Shaping a minibinder for an Actinokineospora tetratricopeptide repeat protein

A phenylalanine stands where a loop meets a helix in this target, a tetratricopeptide repeat protein from Actinokineospora. Several side chains of the starting design, a 63-residue minibinder, gather around its ring. All structures and binding effects here are computed, and however reasonable they look, none has been measured.

The target sequence is: MDPTSSNTDDGLLDSLLEAAHRHRLNGKPDRALTLLHQAISLGGEDRAYARATTADLLFSIGEVEGAREQLHFLRTETPVWSAPCQLVAEMAGDRGELPEALSWYDLALANLPEEDMAEMDGPNAGYCFANSLLNARNRVRRAMDRPLDDWDNMTIDFKDR

The starting binder is: MARRTKLGVMARELLIMAEEMVEYGDPDDTEEMLEFIIERYSDHPQLEDLVAEAEDMLAELRR

Modelled complex:
């Protein structure tokens, strides 16, 4: 038997997030928050996803202080998980908060595992997760009219070929 | 709505690039990218909507 306890938790995370999303769409943010609190109790990377989702919901209902508390936990809890940070960045970008989105993309890249970043030196560089994150970050920086930095310069954009 | 996965983020970014390439890029390169998306991600049920979008784009490109 493959003892990957995170598989059981992954299924539970997805169920909780889906149910919370349905409550959010139905105008029941208190019920959504109850489910998201349960998702936070899963710990690990699942907790980070749940905190990102919680912050987005709290921003949407004007509970800014609570949202910022969730984001503070994401920045300070160890380890910092790259993919949840990207989720926060995307959500901030969807809200039009470009400096915030850029800050979270920077954090996602800074905490990207070495093996993922090393894919940029391999035969599948254009199709790897690191490059997708670099492209997403680059789009925000272009929208902010920022000059190219080192991460922008290593980004592979296929439409420039 | 399911959580966004690392793999899903990769696939979505490639699809964004393909969408731009349909309008401004080389059609042969665009076809290659869409074929990559379909082949790489078609056995991931959580990505079936994204793969279907790539299939639709590829069919349109080939008309």
């Amino acid at each position: 038997m493959d003892p990957t306890s995170s598989n059981t938790d992954d299924g539970l995370l997805d169920s909780l997030l889906e149910a919370a999303h349905r409550h959010r769409l139905n105008g029941k943010p208190d019920r959504a928050l109850t489910l998201l609190h349960q998702a936070i109790s899963l710990g690990g990377e699942d907790r980070a996803y749940a905190r990102a989702t919680t912050a987005d919901l709290l921003f949407s209902i004007g509970e800014v202080e609570g949202a910022r508390e969730q984001l503070h936990f994401l920045r300070t809890e160890t380890p910092v998980w790259s993919a949840p940070c990207q989720l926060v960045a995307e959500m901030a970008g969807d809200r039009g908060e470009l400096p915030e989105a850029l800050s979270w993309y920077d954090l996602a890249l800074a905490n990207l595992p070495e093996e993922d970043m090393a894919e940029m030196d391999g035969p599948n560089a254009g199709y790897c997760f690191a490059n997708s994150l670099l492209n997403a970050r680059n789009r925000v920086r272009r929208a902010m009219d920022r000059p190219l930095d080192d991460w922008d310069n290593m980004t592979i954009d296929f439409k420039d070929r | 709505m399911a959580r966004r996965t690392k793999l899903g983020v990769m696939a979505r970014e490639l699809l964004i690039m393909a969408e731009e390439m349909v309008e401004y890029g080389d059609p042969d390169d665009t076809e290659e990218m869409l074929e990559f998306i379909i082949e790489r991600y078609s056995d991931h049920p959580q990505l079936e909507d994204l793969v279907a979008e790539a299939e639709d784009m590829l069919a349109e490109l080939r008309r």

That phenylalanine is the target's Phe129. Each round makes one mutation in the baseline, the best design so far. Mutated residues belong to the binder, and the partners they touch belong to the target.

Val9, in the binder's first helix, rests against Gln86 and Phe129. Does p.Val9Lys increase predicted binding, decrease it or leave it unchanged? It decreases it sharply. No reliable bound arrangement emerges, probably because a charged side chain is costly to bury beside an aromatic ring. Valine stays.

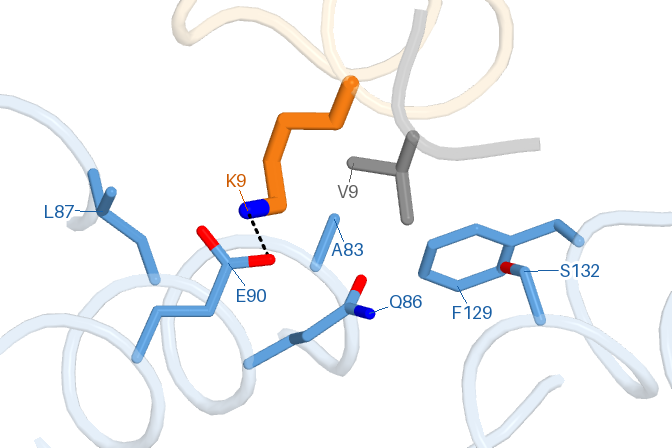
The p.Val9Lys mutation near target Gln86 and Phe129, with the old side chain gray, the new one orange and target residues blue. These views use one predicted model apiece and draw its polar contacts as dashes; the discussion ignores those that don't recur across predictions.

Arg4, in the binder's opening loop, touches Leu87, forms a salt bridge with Glu90 and makes a backbone hydrogen bond to Tyr49. Should p.Arg4Glu be carried forward? No; it is predicted to undermine binding. The variant's placement is uncertain, but reversing the charge plausibly turns attraction to Glu90 into repulsion.

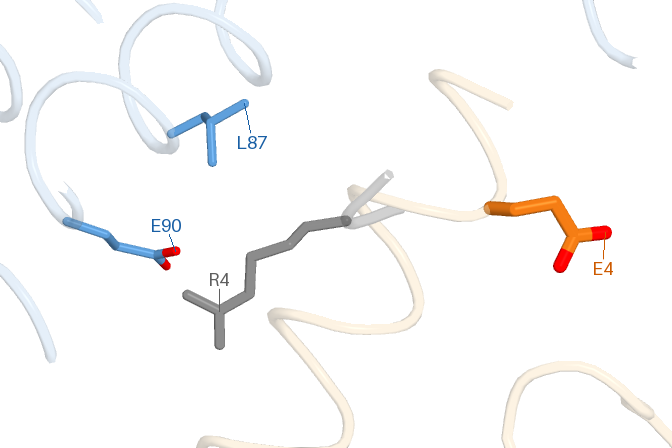
The p.Arg4Glu variant laid onto the earlier pose, with target Leu87 and Glu90.

Glu20, in the first helix, lies against Lys159 and close to the similarly charged Asp157. Does predicted binding survive p.Glu20Lys intact? No, it weakens, and glutamate stays. There is no trustworthy pose to inspect, though the target's Lys159 and Arg139 may repel lysine more than Asp157 attracts it.

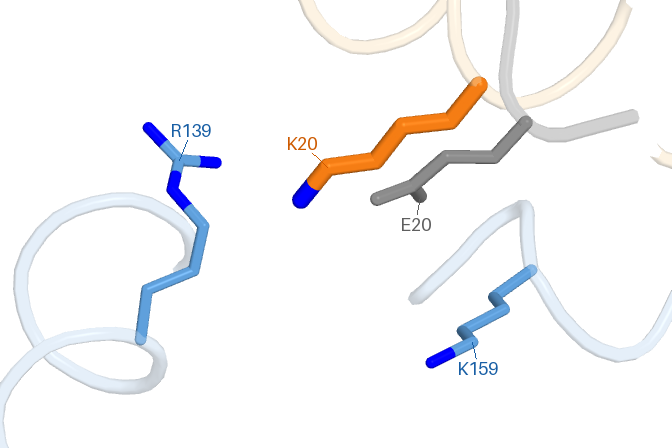
The p.Glu20Lys mutation with target Arg139 and Lys159.

Met10, in the first helix, leans on Cys128 and Phe129. What is the predicted consequence of p.Met10Arg for target engagement? Probably weaker engagement, so the baseline stands. The binder finds no dependable position, suggesting that this greasy patch suits a large, charged group poorly.

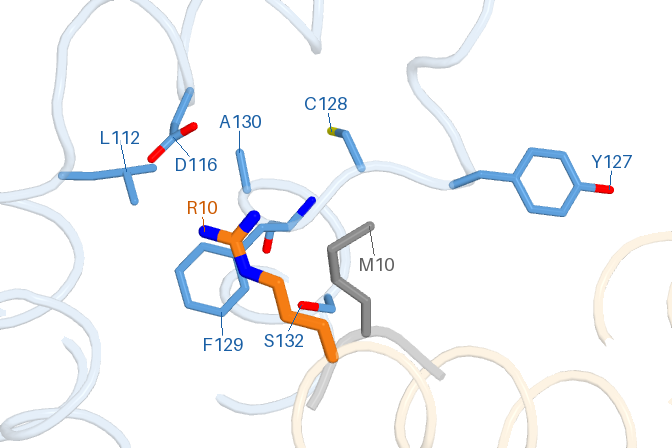
The p.Met10Arg variant laid onto the earlier pose, with target Cys128 and Phe129.

Back at Val9, beside Gln86 and Phe129, how would you classify the modelled effect of p.Val9Ile on binding? It is a large increase, and this design becomes the baseline. Isoleucine keeps both partners and also reaches Ala83. Its extra carbon likely fills spare room without the charge that lysine brings. Elsewhere, the backbone hydrogen bond to target Tyr49 passes from binder Arg4 to Lys6, and binder Met33 gains a contact with target Tyr127 as Leu14 loses one.

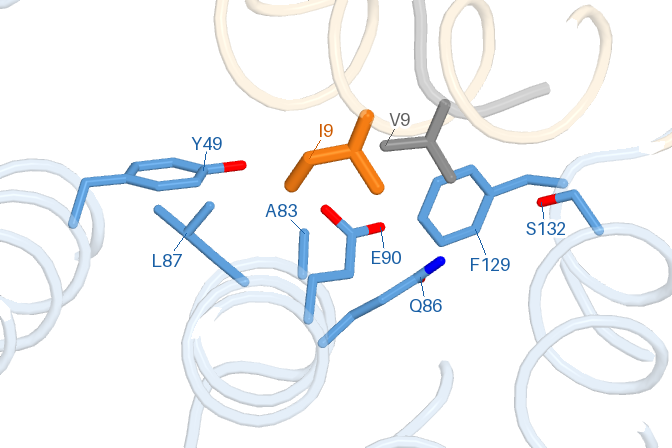
The p.Val9Ile mutation with target Ala83, Gln86 and Phe129.

Leu14, in the first helix, now only grazes Tyr127. Does p.Leu14Met deserve a place in the design? No; it seems to undermine modelled binding severely. Methionine does reach Tyr127, but binder Met17 loses target Phe158, and binder Met21 loses target Lys159. The local gain may come at the price of unseating the far end of the helix.

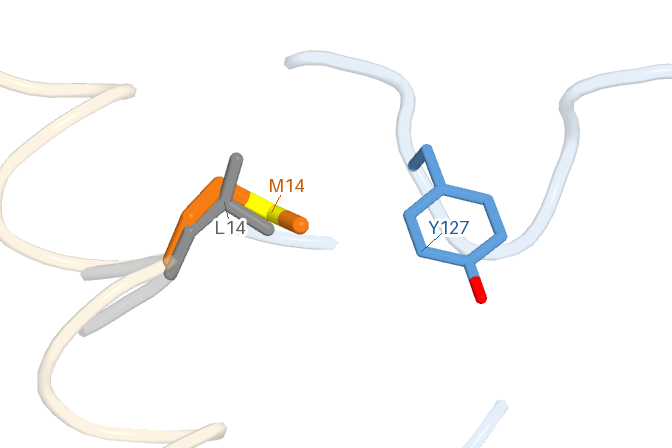
The p.Leu14Met mutation with target Tyr127.

In this baseline, Arg4 has no lasting partner. Does predicted binding come through p.Arg4Phe intact? Yes, and it improves, making this the new baseline. The ring settles against Leu17 and His21, where a broad nonpolar face probably fits better than either charged residue. Binder Arg3 gains a salt bridge to Glu18 and a contact with His21, and binder Arg12 reaches Glu90, although binder Glu20 leaves Lys159.

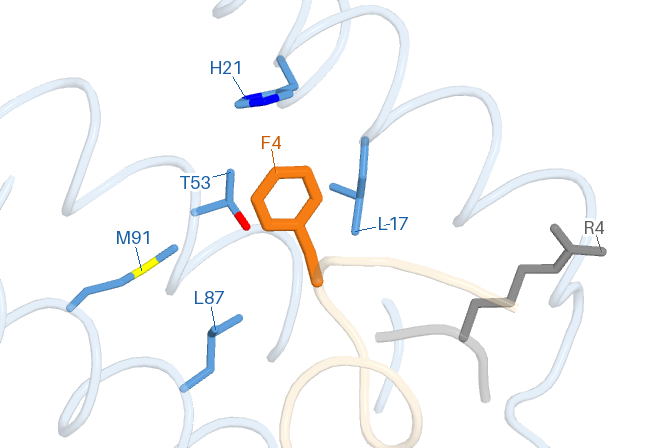
The p.Arg4Phe mutation with target Leu17 and His21, the old binder laid onto the new pose.

Glu32, in the second helix, only brushes Tyr127. What would you predict for engagement after p.Glu32Ile? Probably no change, and the baseline stays. Isoleucine is just as distant from the ring, so its nonpolar surface presumably has little to cover.

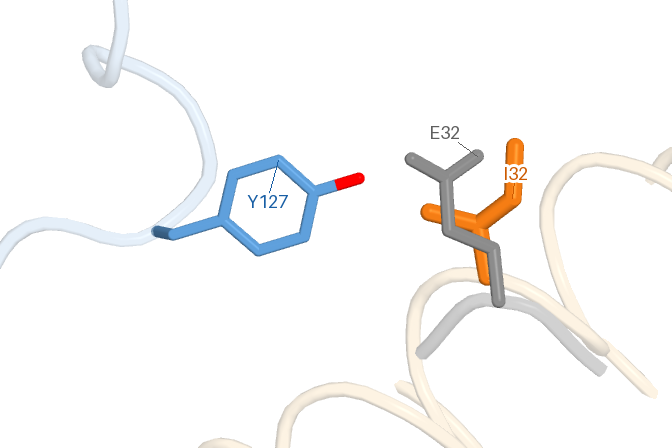
The p.Glu32Ile mutation with target Tyr127.

Glu13, in the first helix, touches Ser132 and Ala136 and forms a salt bridge with Arg139. Is computed binding higher, lower or the same with p.Glu13Asp? Lower, so glutamate remains. Aspartate hydrogen-bonds to Gln86 instead and sits near the negative Glu90, while binder Arg12 trades Glu90 for Asp94. One carbon shorter, the acid apparently cannot reach Arg139.

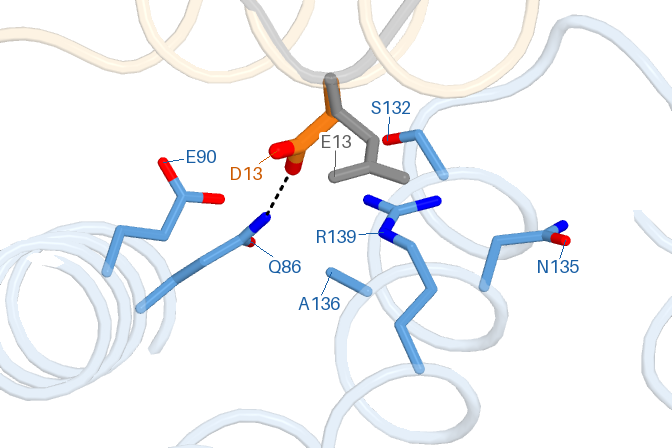
The p.Glu13Asp mutation with target Gln86, Glu90 and Arg139.

Ala2, in the opening loop, sits against Asp14. Is p.Ala2Asp worth adopting? It is optional; predicted binding seems unaffected, and alanine is kept. Two negative charges now lie close together, but water may screen them at this chain end. New contacts from binder Met10 to Ser132 and binder Glu20 to Lys159 could also compensate.

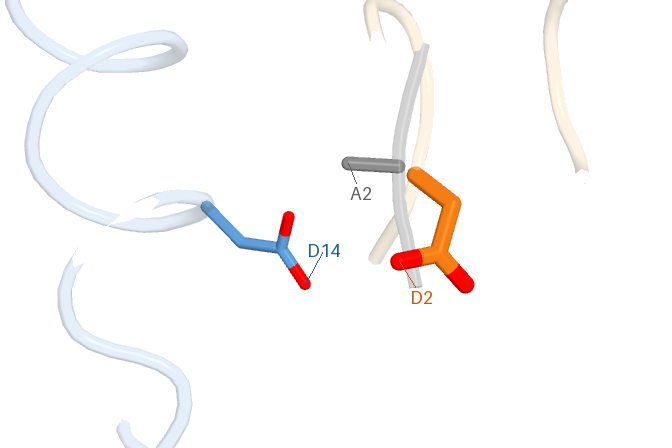
The p.Ala2Asp mutation with target Asp14.

Met10 still lies on Cys128 and Phe129. Does modelled binding withstand p.Met10Leu? Yes, it is intact, though the baseline is not replaced. Leucine keeps Phe129 and gives up Cys128, while binder Leu14 regains Tyr127. Taken with arginine, this suggests that nonpolar character matters more here than exact shape.

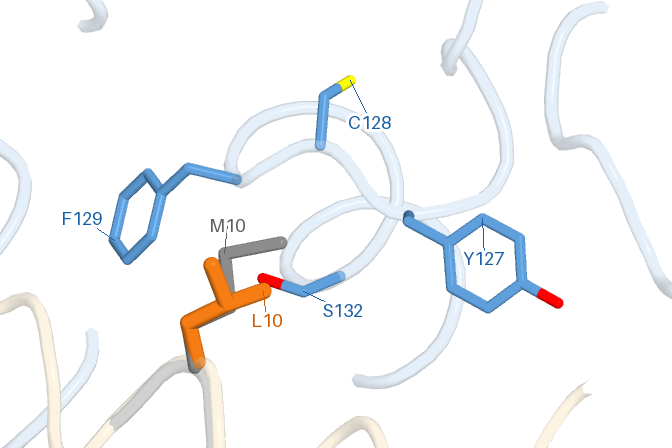
The p.Met10Leu mutation with target Cys128 and Phe129.

Glu32 remains at the fringe of Tyr127. What does p.Glu32Lys do to predicted engagement? Probably nothing, and it is left out. Lysine also just skims the ring, and binder Ile9 loses Phe129 at no evident cost. With acidic, basic and nonpolar residues faring alike, position 32 appears peripheral.

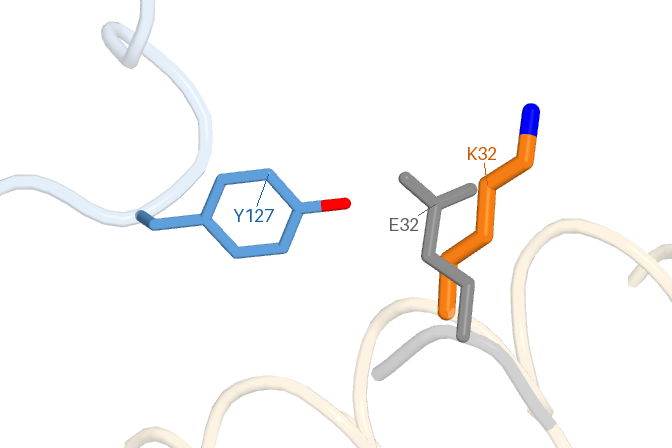
The p.Glu32Lys mutation with target Tyr127.

His44, in a binder loop, has no persistent target contact. Does p.His44Glu raise, lower or preserve expected binding? It preserves it, and the baseline holds. Glutamate finds no steady partner either, which likely explains the indifference.

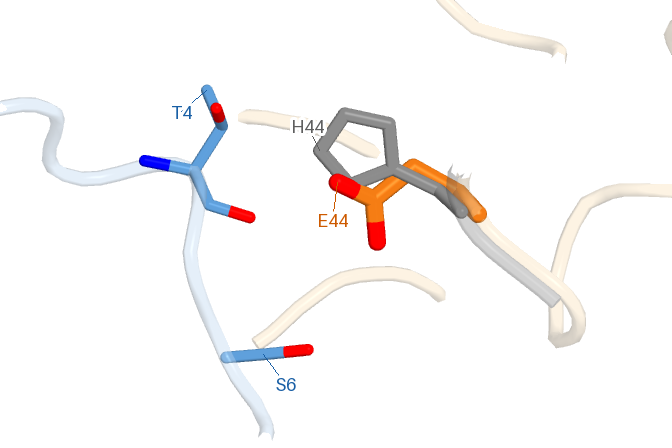
The p.His44Glu mutation with target Thr4 and Ser6.

Met21, late in the first helix, rests on Phe158. Should p.Met21Phe join the design? No; it seems to weaken predicted binding. The new ring still touches Phe158, so the contacts do not explain the loss. Perhaps flexible methionine fits the space more easily.

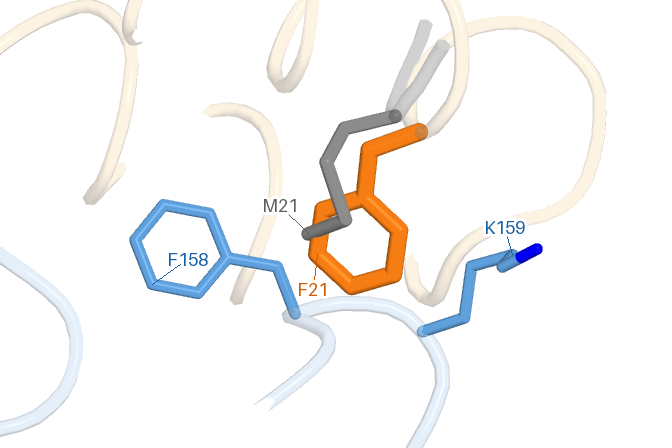
The p.Met21Phe mutation with target Phe158 and Lys159.

Phe4 lies against Leu17 and His21. Does computed binding survive p.Phe4Met intact? No, it weakens greatly, and phenylalanine stays. Methionine moves to Asp14 as the loop rearranges: binder Arg3 loses Glu18 and His21, and binder Lys6 loses its hydrogen bond to Tyr49. New contacts, including a hydrogen bond from binder Thr5 to Asp14, do not make up the difference. Being nonpolar seems insufficient here, and the flat ring probably anchors the loop.

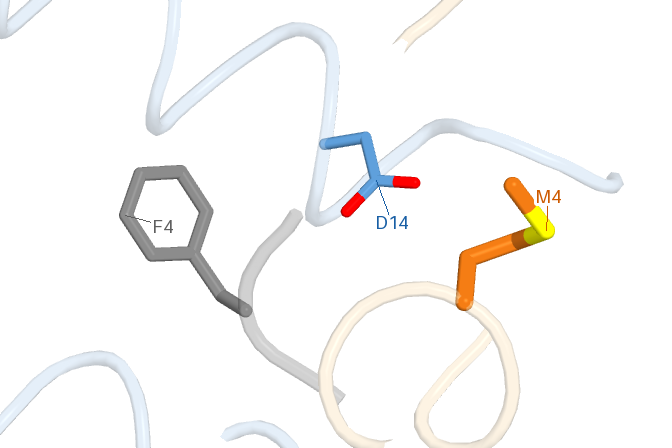
The p.Phe4Met mutation with target Asp14, the old binder laid onto the new pose.

Met17, in the first helix, nestles against Asn135 and Phe158. What is the expected consequence of p.Met17Lys? Probably much weaker engagement, so it is not kept. Lysine forms a salt bridge with Asp157 but abandons both original partners, and binder Tyr24 loses Lys159. The ion pair likely cannot repay the lost nonpolar packing.

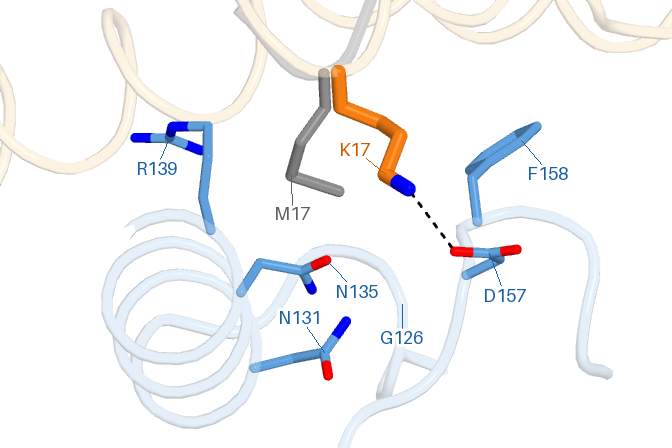
The p.Met17Lys mutation with target Asn135, Asp157 and Phe158.

Ile16, in the first helix, presses against Arg139. Is predicted binding increased, decreased or unchanged by p.Ile16Asp? It is greatly decreased, and isoleucine stays. Despite its opposite charge, aspartate scarcely meets the arginine. Isoleucine probably supports the arginine's hydrocarbon stem, and aspartate is also a poor helix former.

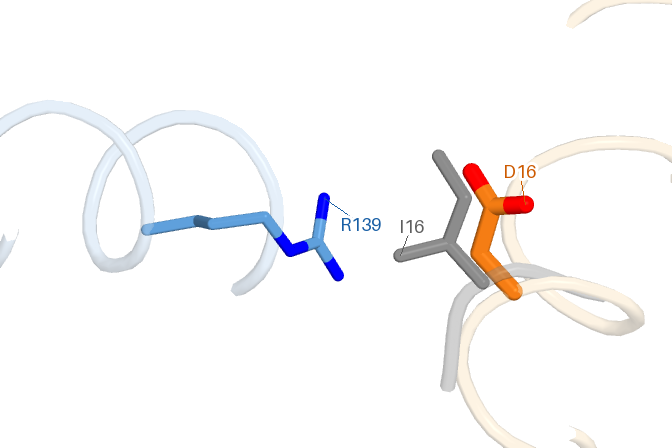
The p.Ile16Asp mutation with target Arg139.

The best design overall carries p.Arg4Phe and p.Val9Ile. Its predicted binding is far better than that of the starting binder, and its interface is modelled with confidence.

Its sequence is: MARFTKLGIMARELLIMAEEMVEYGDPDDTEEMLEFIIERYSDHPQLEDLVAEAEDMLAELRR

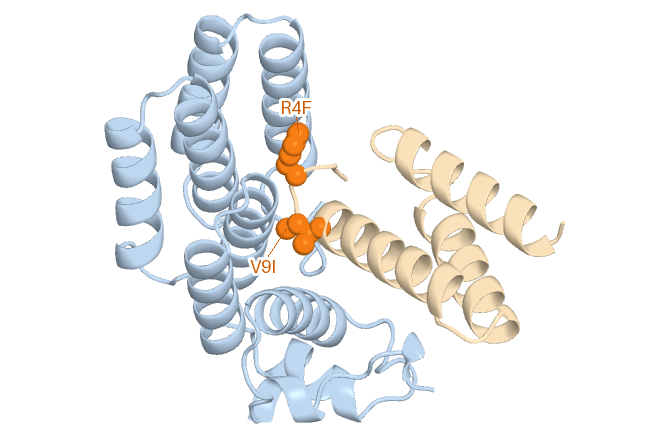
The final complex, with the target pale blue, the binder pale orange and the side chains that differ from the start as orange spheres.

For this target, the predictions favor nonpolar anchors along the binder's opening loop and first helix. Position 4 does best with an aromatic ring against the target's Leu17 and His21, and position 9 with isoleucine among its Ala83, Gln86, Leu87 and Phe129. Position 10 accepts methionine or leucine over target Phe129. Methionines at 17 and 21 suit target Phe158, and leucine is preferred to methionine at 14. Around target Arg139, the favored binder residues are isoleucine at 16 and glutamates at 13 and 20, both of which form salt bridges with it in the final model.

Binder positions 2, 32 and 44 tolerate the changes tried. The predictions argue against charges at the anchors 4, 9, 10, 16 and 17, a shorter acid at 13, lysine at 20 and phenylalanine at 21. They also discourage gaining one contact at the expense of the packing that holds the rest of the binder in place.